Biochemist: The target is a Tir chaperone family protein, CesT, from Pseudomonas: MMDSQAVDTQAFLDAFMTLMQECAMPLFEEARTYAQGAGLEVRLELHGAEKASPGLCLLVNYPDGQLEHGFNSCCITAEPSLQKVLHEDFYSDSNQRRVQRGKLASINQMVLHTRLATFFQTAFGLQPDYIAKQHPTGFW
The starting design is a 67-residue minibinder: EEELDVDEFARLMEELEREIKRLKRLRAEGDDEGARRERRRVRRVLERLSPFIPEEILRRFIRRVRR

Co-folded model of the target and the binder:
Amino acid sequence: MMDSQAVDTQAFLDAFMTLMQECAMPLFEEARTYAQGAGLEVRLELHGAEKASPGLCLLVNYPDGQLEHGFNSCCITAEPSLQKVLHEDFYSDSNQRRVQRGKLASINQMVLHTRLATFFQTAFGLQPDYIAKQHPTGFW
Amino acid sequence: EEELDVDEFARLMEELEREIKRLKRLRAEGDDEGARRERRRVRRVLERLSPFIPEEILRRFIRRVRR
């Protein structure tokens, strides 16, 4: 039988992966569809609980040959030992990284839509209408 | 520092939504002094959001509030 800390860590990872599949994935798939429609190259990667950095990453770049050195990325990863969620954005052109930590409850539609809107604006100067129409503040 | 709770971010966004609705109502009523005070409240909420949203985006949000 696992000890109390091992059970807590596994319960965290289970809840995290459920949120990735049921909450984050639909929102990130919306973003992938949007990026593809805007002519961008996009990849959506889900990393399982067995990986070093479990989570979900949206990788997006311009199609004209910027693929060799990485994508701009919008990621959610787990830090199970800290019981924290890492929200990370990376911008390849400026080599800038933005990192925020929170609890599992930070994985929700308002937070993720705001992060995605920020990501597309920052990386590409785009304003996703589908997010603006759904955002509680009306990022109008 | 970097220990900001993203749940706090979500609560600030909800507060922002409420203050923007109030601002729009005050403008519709023609209450210029009330609207000016309310814009300051919106600005204060946006300042609390600065750890969560890049400054460039916050400035754009401020411009949208003025419209």
Where does it sit?

Structural biologist: Across strands, helices and a loop of the target. On binder helix 1, V6 meets target H87, R101, G102 and S106, while F9 and M13 cover target M110, V111 and T114. Helix 2 reaches target R98, and helix 3 runs past Q121 to the target's aromatic F139 and W140. All structures and outcomes here are computed, not measured.

Biochemist: Each step builds on the best design so far, the template. What does F52I do?

Structural biologist: It ranks worse. Binder F52, at the end of helix 2, hydrogen-bonds through its backbone to target R98. Isoleucine branches close to the backbone and may fit less well there, but the variant cannot be placed reliably, so that is a guess.

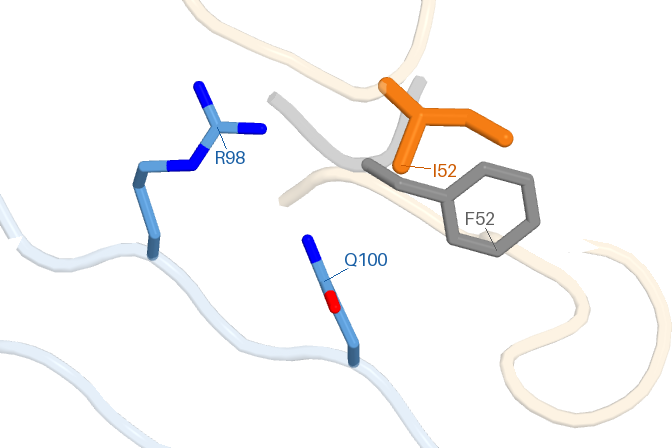
F52I beside target R98 and Q100, with the old side chain gray, the new one orange and target residues blue. Throughout, dashed lines are the polar contacts of just the one model drawn; the text follows the consensus of the predictions, so the two can differ.

Biochemist: And E2D?

Structural biologist: It ranks about the same, so the template stays. Neither acid holds onto the target from this loop position. Elsewhere, binder L4 gains a backbone hydrogen bond with target V99, while binder F61 loses contact with target W140.

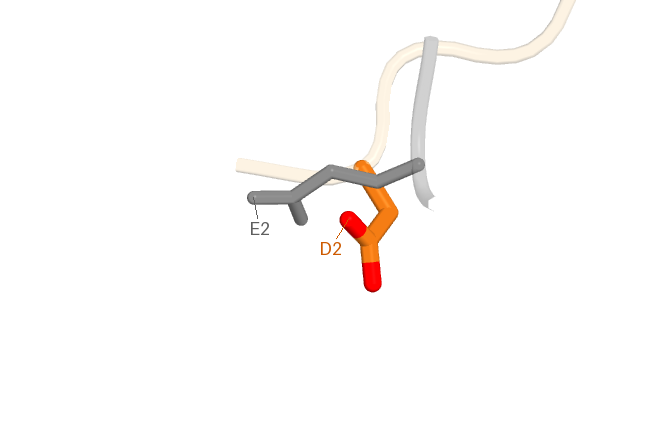
E2D, with the old binder laid onto the new pose and no target residue close enough to draw.

Biochemist: What about L4V+D5N?

Structural biologist: That pair is predicted to weaken binding. Both original loop residues only graze target R101, and the variant's position is uncertain, so the contacts don't explain the loss.

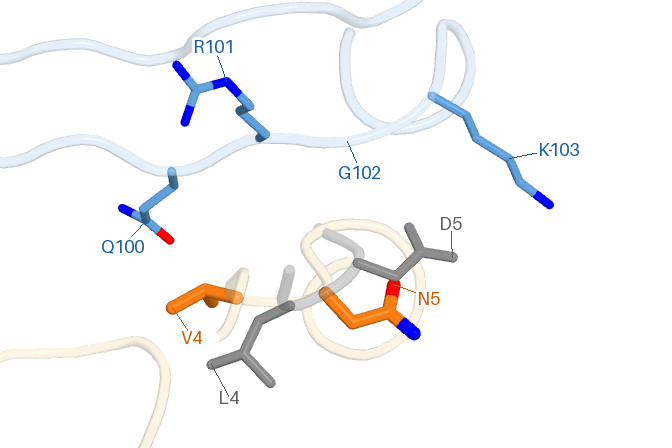
L4V+D5N near target Q100, R101, G102 and K103.

Biochemist: How does K24R+I57L fare?

Structural biologist: It is predicted to bind more tightly and becomes the template. On helix 1, K24 has no lasting partner, whereas R24 hydrogen-bonds to the backbone of target T137, plausibly helped by arginine's reach. On helix 3, I57 rests against target Q121, while L57 meets A117, a small nonpolar residue suited to leucine. Either replacement could supply the gain.

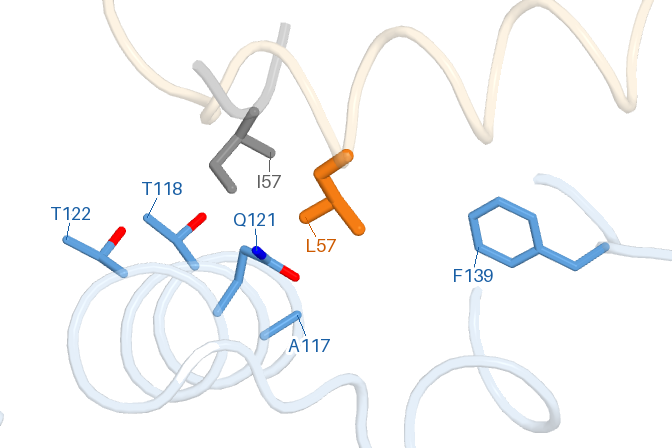
I57L among target A117, T118, Q121, T122 and F139.

Biochemist: What happens with I53N?

Structural biologist: It ranks far worse. Binder I53, in the loop before helix 3, lies against target T114, and with asparagine no convincing arrangement emerges. A polar amide probably pays to shed its water where a hydrocarbon sits comfortably.

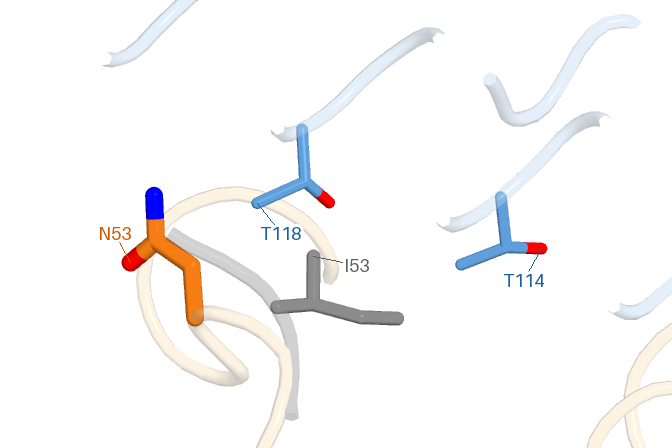
I53N beside target T114 and T118.

Biochemist: And L4M+E56D?

Structural biologist: That is expected to be a weaker binder. Like L4, M4 pairs its backbone with target V99 and R101 and leans on Q100. Shortening binder E56 removes its contact with target Q121, although binder I20 and V65 gain contact with target F139. The lost reach may matter, as may methionine's flexibility.

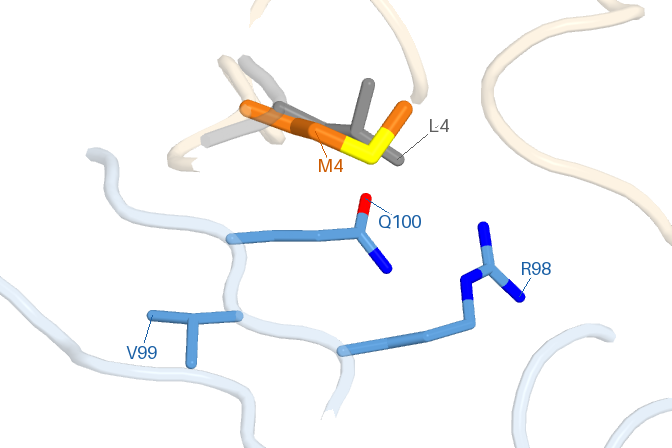
L4M alongside target R98, V99 and Q100.

Biochemist: What comes of E3L+D7T+L16Y?

Structural biologist: It is predicted to be very damaging. In the template, E3 forms a salt bridge with target R101, D7 sits against G102 and K103 and hydrogen-bonds to the K103 backbone, and L16 touches target T137. The variant has no dependable placement. Removing acids beside basic target residues is a plausible cause, but the bulky tyrosine could contribute.

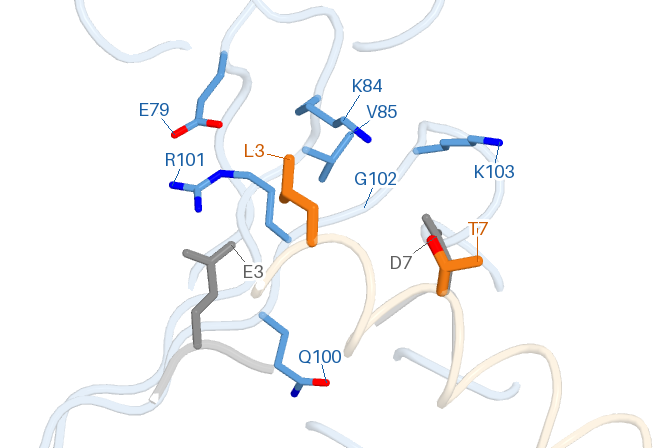
E3L+D7T laid onto the template's pose, near target residues including R101, G102 and K103.

Biochemist: How about E3V+D7S?

Structural biologist: It also ranks far worse, again without a trustworthy complex. Binder L16 is untouched, so replacing these acids is enough. Valine cannot form the salt bridge to target R101, and serine lacks aspartate's charge beside target K103, though their separate costs are unknown.

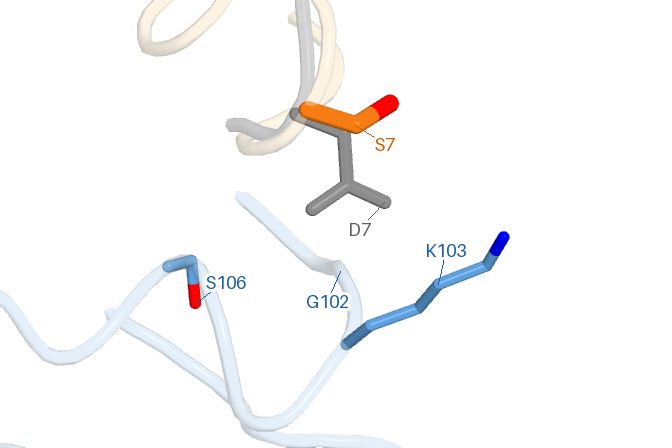
D7S laid onto the template's pose, beside target G102, K103 and S106.

Biochemist: What does E14V+R24K+V65N give?

Structural biologist: A design predicted to bind more weakly. Binder position 14 loses a faint contact with target M110. Yet K24 keeps the hydrogen bond to the target T137 backbone, N65 adds one to the G138 backbone, and binder E1 picks up target V99. The contacts offer no clear explanation, and an added hydrogen bond evidently guarantees nothing.

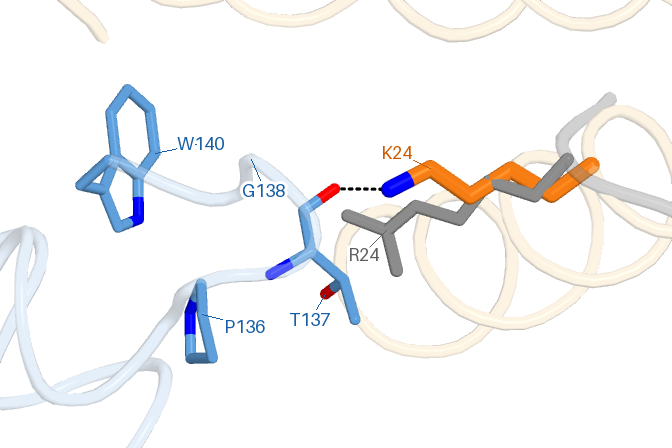
R24K near target P136, T137, G138 and W140.

Biochemist: And M13L?

Structural biologist: It is predicted to bind much more tightly and is carried into the template. M13, on helix 1, touches only target M110, whereas L13 lies against M110, V111 and T114. Leucine's branched end probably fills this largely nonpolar helical surface better, with less flexibility to surrender on binding.

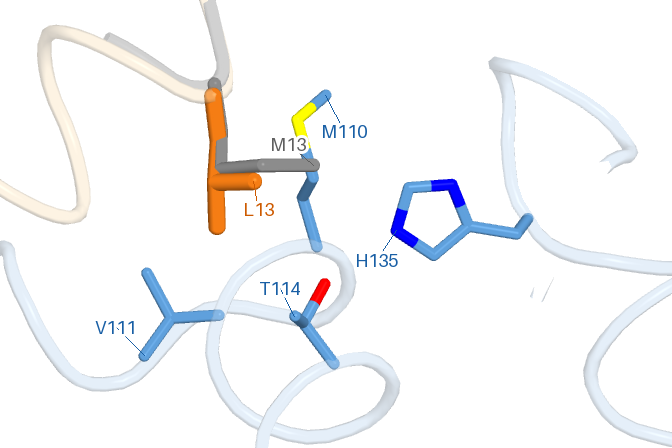
M13L with target M110, V111, T114 and H135.

Biochemist: What about L4D+F61V+R64K?

Structural biologist: It ranks far worse. D4 retains the backbone pairing and even adds a salt bridge to target R98. V61 keeps target F139 and W140 but loses T137, and K64 bonds to the backbone of G138 instead of F139. Binder I20 and R60 gain contacts with that target loop, while binder L57 loses target Q121. This step alone cannot assign blame.

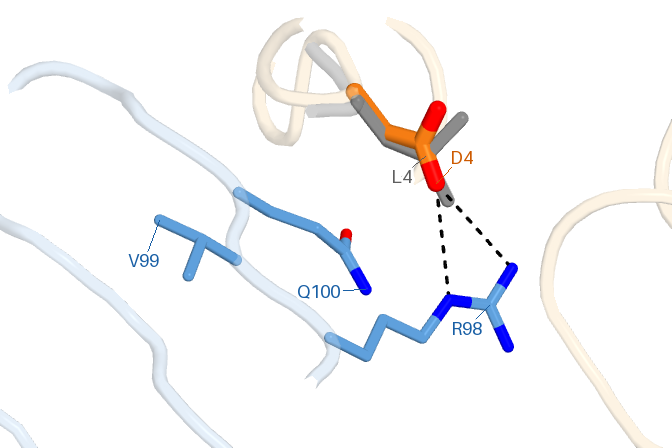
L4D beside target R98, V99 and Q100.

Biochemist: And L4D by itself?

Structural biologist: It is predicted to weaken binding greatly. Binder L4 pairs with the backbone of target V99 and R101 and rests on Q100, while D4 keeps only the R101 bond. Since the previous variant preserves that pairing and still suffers, the likelier common cause is exchanging leucine's nonpolar bulk for a short, charged group against the strand.

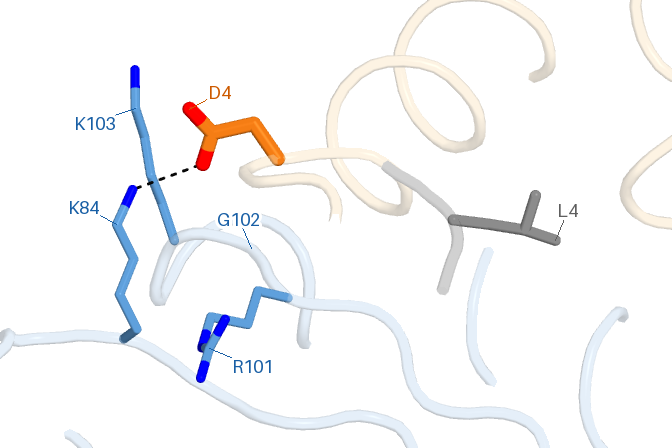
L4D with the old binder laid onto the new pose, near target K84, R101, G102 and K103.

Biochemist: How does E1Q+E2F+F52Y do?

Structural biologist: It is predicted to be tolerated, ranking about level, and the template stays. Q1 gives up the salt bridge to target R97, position 2 loses a glancing contact with V99, and Y52 brushes R98, Q100 and T118 just as F52 does. Binder L57 also loses target A117. The terminal salt bridge seems dispensable in this combination.

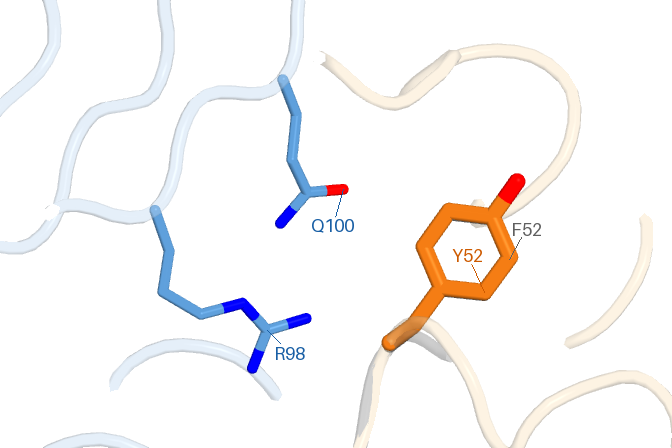
F52Y next to target R98 and Q100.

Biochemist: What happens with R24H+I53N+L58R?

Structural biologist: That is expected to be a far weaker binder. In the template, R24 bonds to the target T137 backbone, I53 contacts T114 and W140, and L58 skims W140. The variant's contacts cannot be read with confidence. I53N is very damaging alone in the earlier prediction and may suffice here.

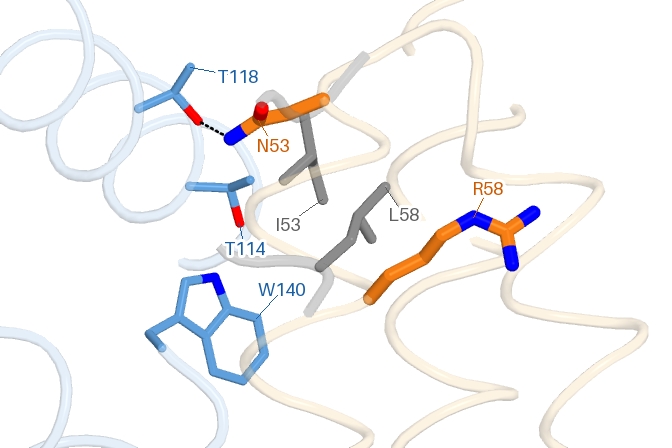
I53N+L58R near target T114, T118 and W140.

Biochemist: And L26A+L58K+F61V?

Structural biologist: It ranks better, and all three join the template. Position 26 is off the interface before and after, K58 drops a marginal contact with target W140, and V61 retains F139 and W140 while losing T137. Elsewhere, binder E17 gains target T137, E56 hydrogen-bonds to target Q127, and R60 to the W140 backbone, though binder I53 leaves T114. The smaller valine may let helix 3 settle differently, but no replacement is isolated.

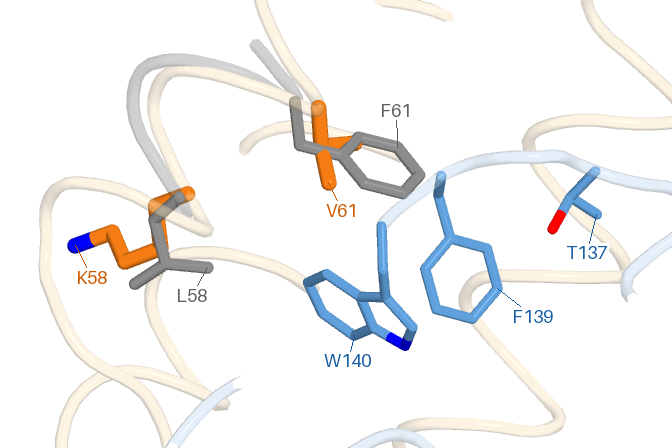
L58K+F61V by target T137, F139 and W140.

Biochemist: What does E3I+L16P do?

Structural biologist: It is predicted to bind more weakly. I3 touches target V99 and R101 but forfeits the salt bridge. P16 still meets target F139, although proline tends to distort a helix. Binder R24 loses its bond to target P136 and R64 its packing against G138, while E1 and E17 gain target R97 and G138 respectively. Lost charge or helix strain could each be responsible.

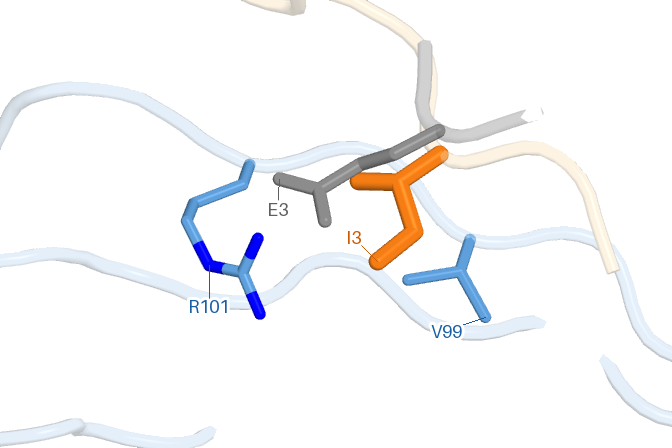
E3I beside target V99 and R101.

Biochemist: And D7Y+L16M+L57A?

Structural biologist: It ranks far worse, with no well-defined complex. In the template, D7 engages target G102 and K103, L16 meets F139, and L57 nestles among A117, T118, Q121 and W140. Alanine would probably leave a gap there, and tyrosine may crowd the strand's end, but neither effect can be separated from L16M.

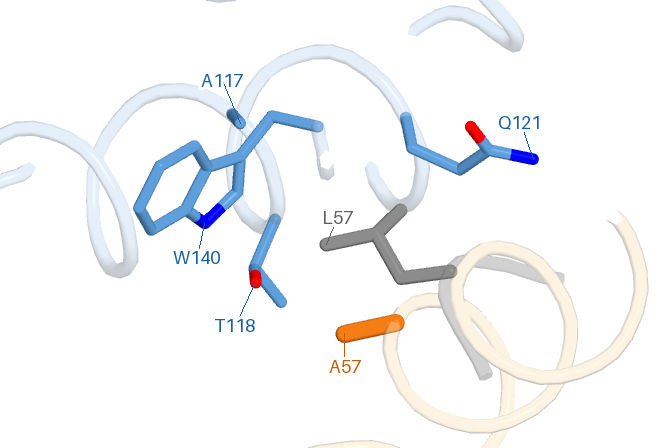
L57A among target A117, T118, Q121 and W140.

Biochemist: Which design comes out best overall?

Structural biologist: The one carrying M13L+K24R+L26A+I57L+L58K+F61V. It ranks far better than the start, and its interface is confidently predicted. Its sequence is: EEELDVDEFARLLEELEREIKRLRRARAEGDDEGARRERRRVRRVLERLSPFIPEELKRRVIRRVRR

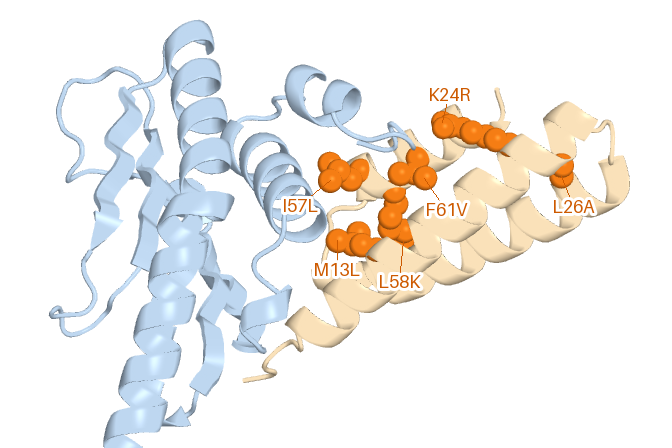
The final complex, with the target pale blue, the binder pale orange and side chains that differ from the start as orange spheres.

Biochemist: So what does this target want from a binder?

Structural biologist: Along the target strand from V99 to G102, the predictions favor backbone pairing through binder L4 and V6, flanked by the acids E3 and D7 facing target R101 and K103. Over target M110, V111 and T114 they favor hydrophobic side chains, with F9 beside L13, the clearest single improvement.

Around target A117, T118 and the loop from P136 to W140, the favored design presents nonpolar L16, I20, I53, P54, L57 and V61, so position 61 need not be aromatic. Arginines at 24, 60 and 64 hydrogen-bond to that loop's backbone, and E56 reaches target Q127.

The predictions argue against aspartate at binder position 4, asparagine at 53, isoleucine in place of the aromatic at 52, and removing the acids at 3 and 7 together. Proline at 16 and alanine at 57 are also suspect, though both appear only alongside other replacements.